Student: The target is the intracellular sulfur oxidation protein: MSTLLLITSAPTSIHAWHALGLAQALKSKNEDFRVFFYQDGVQVANDFQWVPDDQRNLTHEWQKLSIRLPVCVSAALARGITDAENASRHQLSHHNLANNFELVGLGELADAVQSASRLLQF

The starting minibinder is: QRVFSPEEARYEEAIFDRLLDKLEEKHPEAGPRVIREFRERFRSAKESGTLTQEAVEQLFNQALSLLSNQ

All structures and binding effects here are computed predictions, not measurements.

Tell me whether glutamine in place of the binder's Glu25, a first-helix residue with no steady target contact, affects binding.

Tutor: It doesn't appear to in the predictions. Gln25 hydrogen-bonds to target Gln114, perhaps merely replacing a bond to water. The starting design remains the current lead.

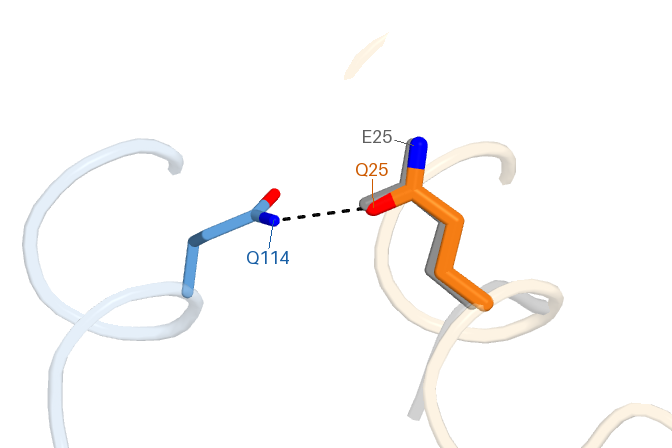
Glutamine (orange) in place of Glu25 (gray), with target Gln114 (blue). Only one of the repeated predictions is pictured each time, with dashes for its possible hydrogen bonds; the text counts only contacts that most of the models share.

Student: Gln53, in the third helix, rests against target Ser74 and Ala78. Assuming a variant with lysine in its place were built, would it beat the current lead?

Tutor: Probably not; they're predicted to be even, so Gln53 stays. Lysine only grazes Ser74. Binder Glu57 loses target Tyr38 and Gln39, while binder Asn61 and Leu64 pick up Tyr38, so gains may offset losses.

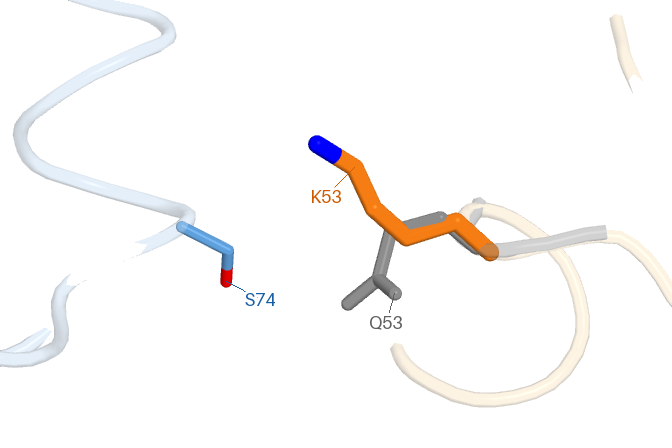
Lysine in place of Gln53, with target Ser74 and the old binder laid onto the new pose.

Student: I was wondering whether methionine in place of Ile15, which lies in the first helix against target Leu106, makes a weaker binder.

Tutor: Not weaker; predicted to be far stronger, in fact, and this becomes the current lead. Met15 only brushes target Leu106 and Gly107, but binder Glu12 gains a hydrogen bond to target Ser74, and binder Leu19 meets target Leu106 and Leu109. The benefit may come from how the helix settles rather than from methionine's own contacts.

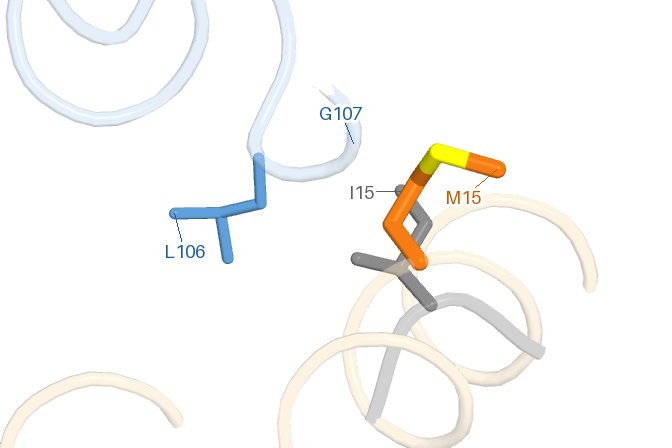
Methionine in place of Ile15, with target Leu106 and Gly107.

Student: Tell me whether aspartate in place of Glu54, a third-helix residue without a lasting target contact, affects binding.

Tutor: It seems to: predicted binding improves, and Asp54 is kept. It makes no steady contact either, but the binder shifts. Its Met15 and Phe60 settle against target Leu106, its Leu19 moves to target Val113, and its Glu12 loses the hydrogen bond. The contacts don't explain why a shorter side chain causes this.

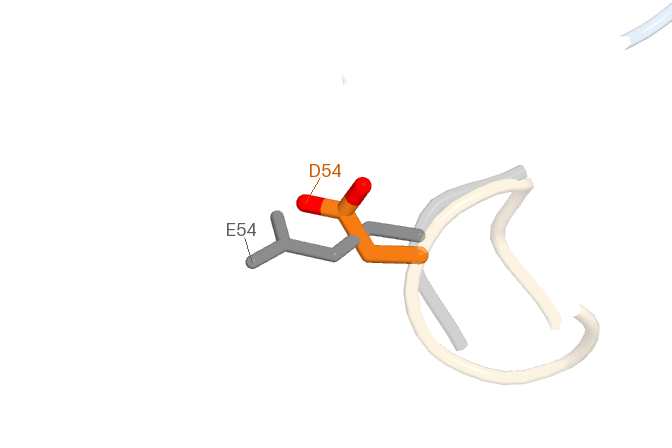
Aspartate in place of Glu54, with no target residue near enough to draw.

Student: Would a variant with arginine in place of Leu19, the first-helix residue now touching target Val113, beat the current lead?

Tutor: Probably not; it's predicted to fall far short. Arg19 finds no stable partner, and the binder sits differently. A long, charged side chain probably suits this hydrophobic patch poorly.

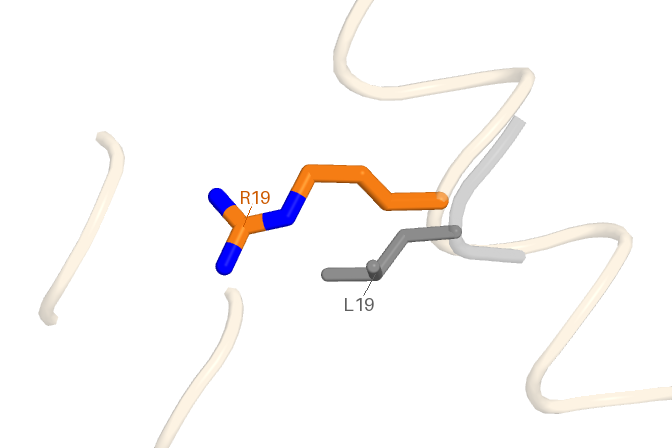
Arginine in place of Leu19, with the old binder laid onto the new pose and no target residue near enough to draw.

Student: Glu57, in the third helix, lies against target Tyr38 and Gln39 and forms a salt bridge with target Arg79. Does alanine in its place make a weaker binder?

Tutor: Yes, a far weaker one by prediction, with no reliable placement on the target. Alanine has neither the charge for the salt bridge nor the length for that packing, which likely explains the loss.

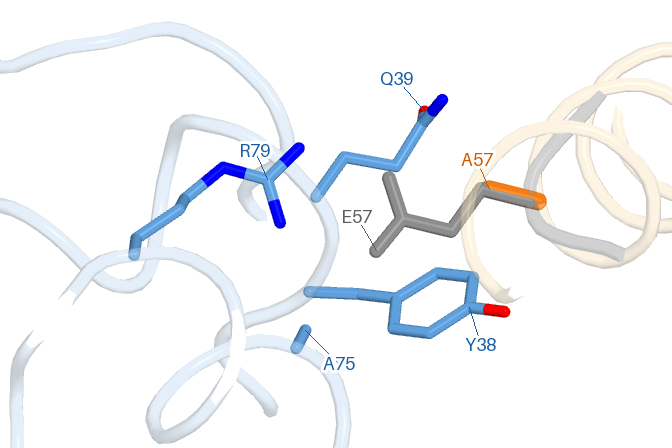
Alanine in place of Glu57, overlaid on the earlier pose, with target Tyr38, Gln39 and Arg79.

Student: Gln53 currently touches target Ser74 and Ala78 and hydrogen-bonds to that serine. Tell me whether leucine in its place affects binding.

Tutor: It seems to: modelled binding weakens. Leucine touches both residues but cannot make the hydrogen bond, suggesting that a polar tip is useful here.

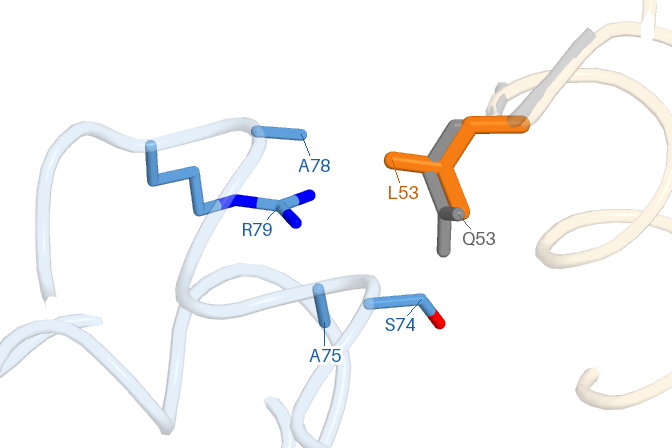
Leucine in place of Gln53, with target Ser74, Ala75, Ala78 and Arg79.

Student: Ser68, in the binder's closing loop, hydrogen-bonds to the backbone of target Leu119. If a variant with alanine in its place were built, would it beat the current lead?

Tutor: Most likely, yes; predicted binding improves, and Ala68 is carried forward. It nestles against Leu119, while binder Ser65 gains a hydrogen bond to target Gln121. A methyl group beside leucine, together with the new bond, may outweigh the bond lost.

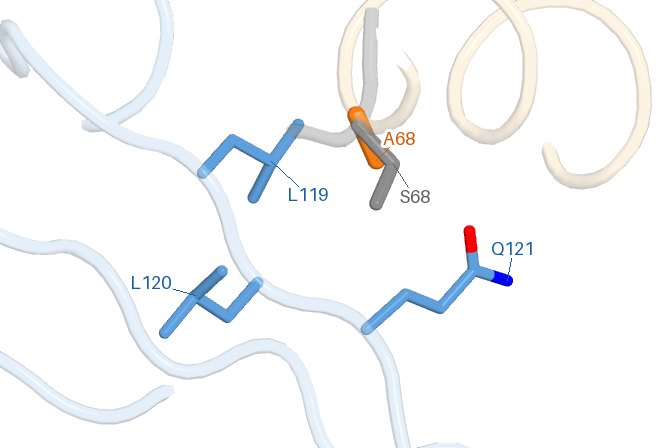
Alanine in place of Ser68, with target Leu119, Leu120 and Gln121.

Student: Might you tell me if aspartate in place of Asn69, a loop residue with no regular target partner, makes a weaker binder?

Tutor: Not weaker, just equivalent in the predictions, so the current lead stands. Asp69 touches target Arg118 and hydrogen-bonds to the backbone of target Leu119, partly through its own backbone. The cost of ordering a loose tail may cancel the benefit.

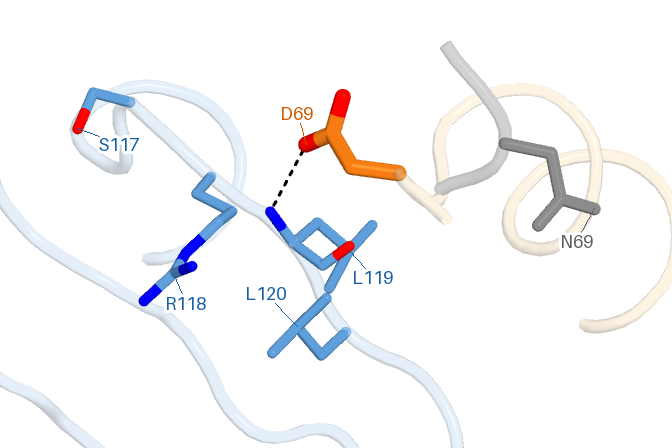
Aspartate in place of Asn69, with target Ser117, Arg118, Leu119 and Leu120.

Student: Asn61, in the third helix, touches target Gln39 and hydrogen-bonds to target Gln121. Tell me whether isoleucine in its place affects binding.

Tutor: It seems to: predicted binding weakens sharply. Ile61 lies against target Tyr38 and Gln39, without the hydrogen bond, and the binder shifts. Its first helix gains some contacts, but its Tyr11, Met15 and Arg18 lose theirs with target Gly107, Leu106 and Ala110, respectively. That rearrangement may matter more than the missing bond.

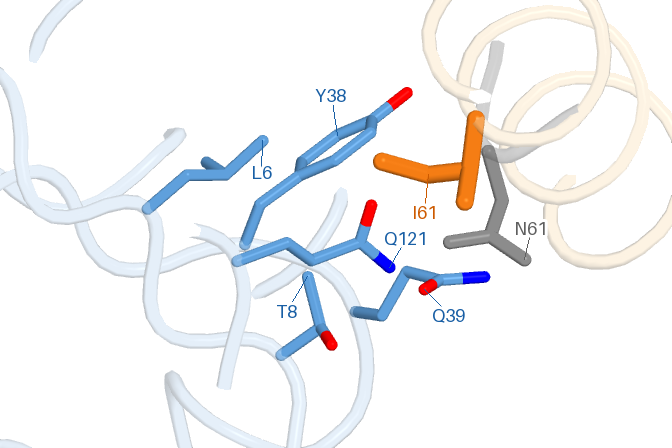
Isoleucine in place of Asn61, with target Tyr38, Gln39 and Gln121.

Student: Would a variant with leucine in place of Glu25, which now just grazes target Gln114, beat the current lead?

Tutor: Probably not; it's expected to fall short. Leu25 has no steady target contact, so the interface offers little explanation. An exposed position may simply prefer a polar residue.

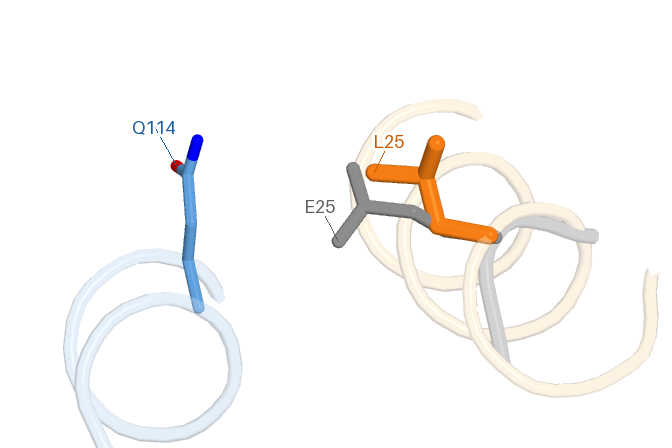
Leucine in place of Glu25, with target Gln114.

Student: I was wondering whether tyrosine in place of Leu64, which meets target Leu6 from the third helix, makes a weaker binder.

Tutor: Yes, a weaker binder as modelled. Tyr64 lies against target Leu119 and Gln121 instead, and the binder shifts. Despite new contacts elsewhere, its Met15 and Leu19 leave target Leu106 and Val113. The ring is probably too bulky for leucine's spot.

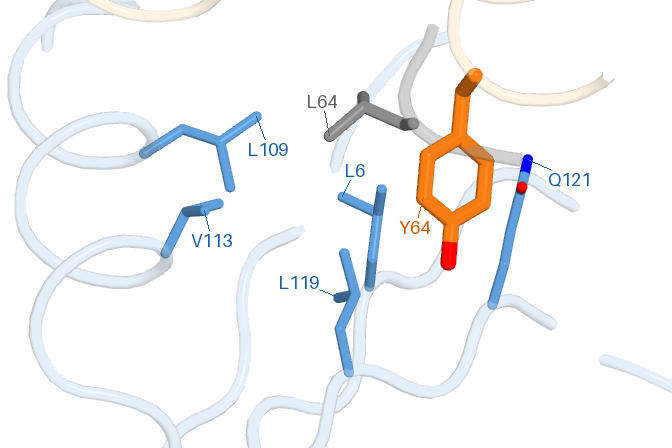
Tyrosine in place of Leu64, with target Leu6, Leu119 and Gln121.

Student: Tell me whether restoring isoleucine in place of Met15, now resting on target Leu106, affects binding.

Tutor: It doesn't appear to in the predictions, so Met15 stays. Ile15 contacts target Leu106 and Gly107. Binder Leu19 and Leu64 gain contacts, while binder Tyr11 and Lys22 lose some. Methionine's earlier advantage apparently depends on the surrounding design; in this one, either hydrophobic side chain serves.

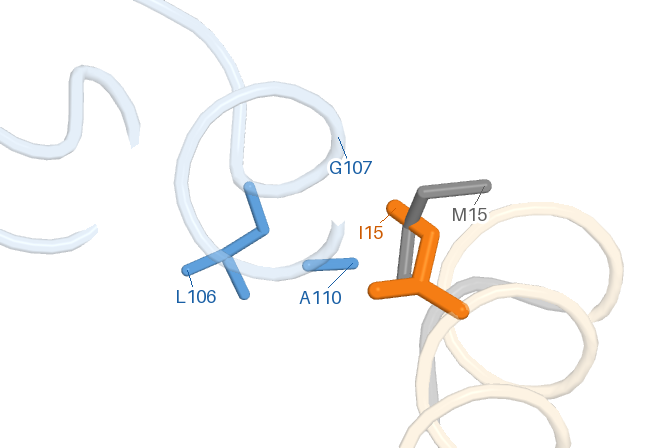
Isoleucine in place of Met15, with target Leu106, Gly107 and Ala110.

Student: Take glutamate in place of Arg18, leucine in place of Val56, tyrosine in place of Asn61 and serine in place of Leu64. In the first helix, Arg18 touches target Ala110 and forms a salt bridge with target Asp111. In the third, Val56 grazes target Tyr38, Asn61 meets target Gln39 and Gln121, and Leu64 meets target Leu6. Would this variant beat the current lead?

Tutor: Probably not; its predicted binding falls far short, and no dependable bound arrangement emerges. Glu18 may repel target Asp111, Tyr61 may crowd the interface, and Ser64 gives up hydrophobic bulk, but no single substitution can be blamed.

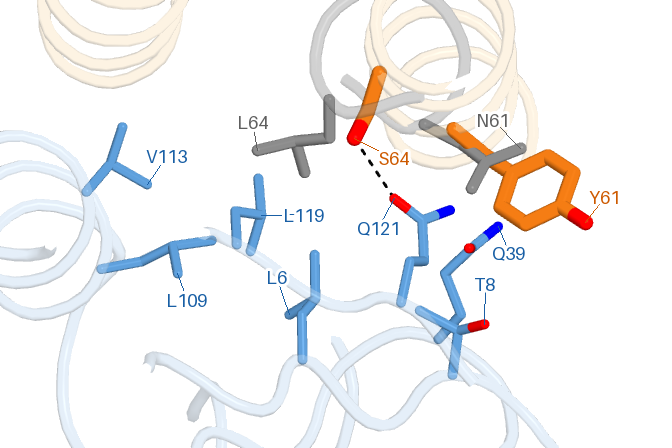
Tyrosine in place of Asn61 and serine in place of Leu64, with target Leu6, Gln39 and Gln121.

Student: Does aspartate in place of Glu57, the partner of target Tyr38, Gln39 and Arg79, make a weaker binder?

Tutor: Yes, predicted to be much weaker, with its position on the target left uncertain. Aspartate keeps the charge but is one carbon shorter. Taken with the alanine variant, this suggests that the position needs glutamate's reach and that charge alone is insufficient.

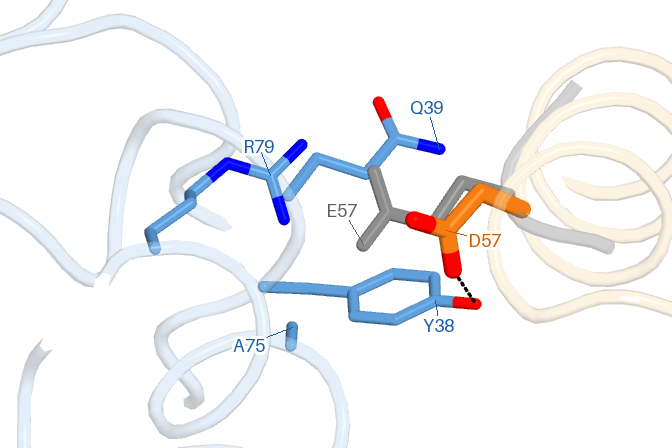
Aspartate in place of Glu57, with target Tyr38, Gln39, Ala75 and Arg79.

Student: Consider tyrosine in place of Glu12, leucine in place of the binder's Phe38, isoleucine in place of Asn61 and aspartate in place of Asn69. Glu12, in the first helix, skims target Ser74 and Leu106, and Asn61 meets target Gln39 and Gln121. Neither Phe38, in the second helix, nor Asn69 has a steady target contact. Tell me whether the combination affects binding.

Tutor: It seems to: predicted binding improves, and all four are kept. Tyr12 leans on target Leu106, while Leu38 stays out of the interface. Ile61 fits against target Thr8, Tyr38 and Gln39, and binder Leu64 also reaches that tyrosine. Asp69 again engages target Arg118 and the Leu119 backbone.

Broader hydrophobic packing may help, but no one substitution earns the credit. Alone, Ile61 is predicted to be very harmful and Asp69 neutral, so a substitution's effect may depend on what accompanies it.

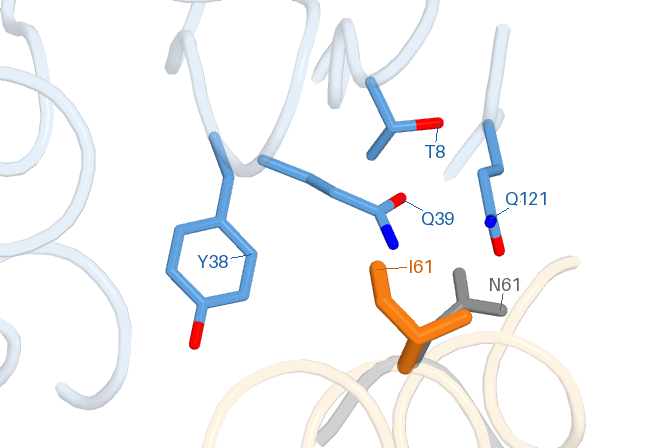
Isoleucine in place of Asn61, with target Thr8, Tyr38, Gln39 and Gln121.

Student: Which design comes out best overall?

Tutor: That last variant, predicted to bind far better than the start, with a confidently modelled interface. It carries Tyr12, Met15, Leu38, Asp54, Ile61, Ala68 and Asp69.

Its sequence is: QRVFSPEEARYYEAMFDRLLDKLEEKHPEAGPRVIRELRERFRSAKESGTLTQDAVEQLFIQALSLLADQ

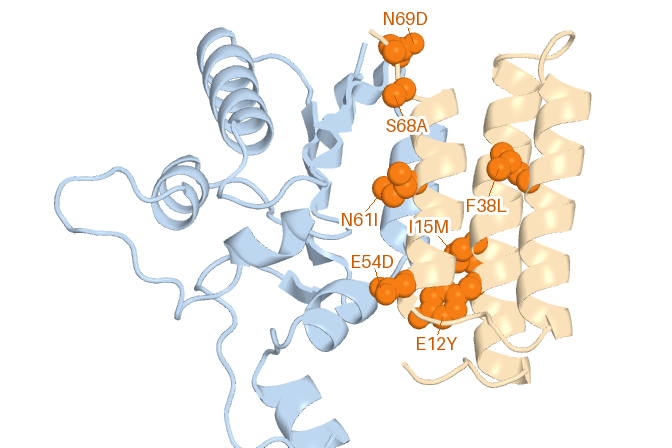
The final complex, with the target pale blue, the binder pale orange and side chains that differ from the start as orange spheres.

Student: So what does this target want from a binder?

Tutor: The predictions favor two helices presenting a hydrophobic face with polar anchors around it. Binder Tyr12, Met15 and Phe60 gather around target Leu106, and isoleucine can also serve at 15. Leucine suits binder position 19, against target Val113, and position 64, against target Leu6 and Tyr38.

The clearest polar preference is glutamate at 57, long enough to reach target Arg79. Binder Gln53 hydrogen-bonds to target Ser74, and binder Arg18 pairs with target Asp111, though no variant isolates that pair. In the tail, alanine at 68 is favored beside target Leu119.

The predictions argue against shortening Glu57, or putting arginine at 19, tyrosine at 64, or leucine at 25 or 53. Isoleucine at 61 fares well only alongside other substitutions, so judge it within the whole design.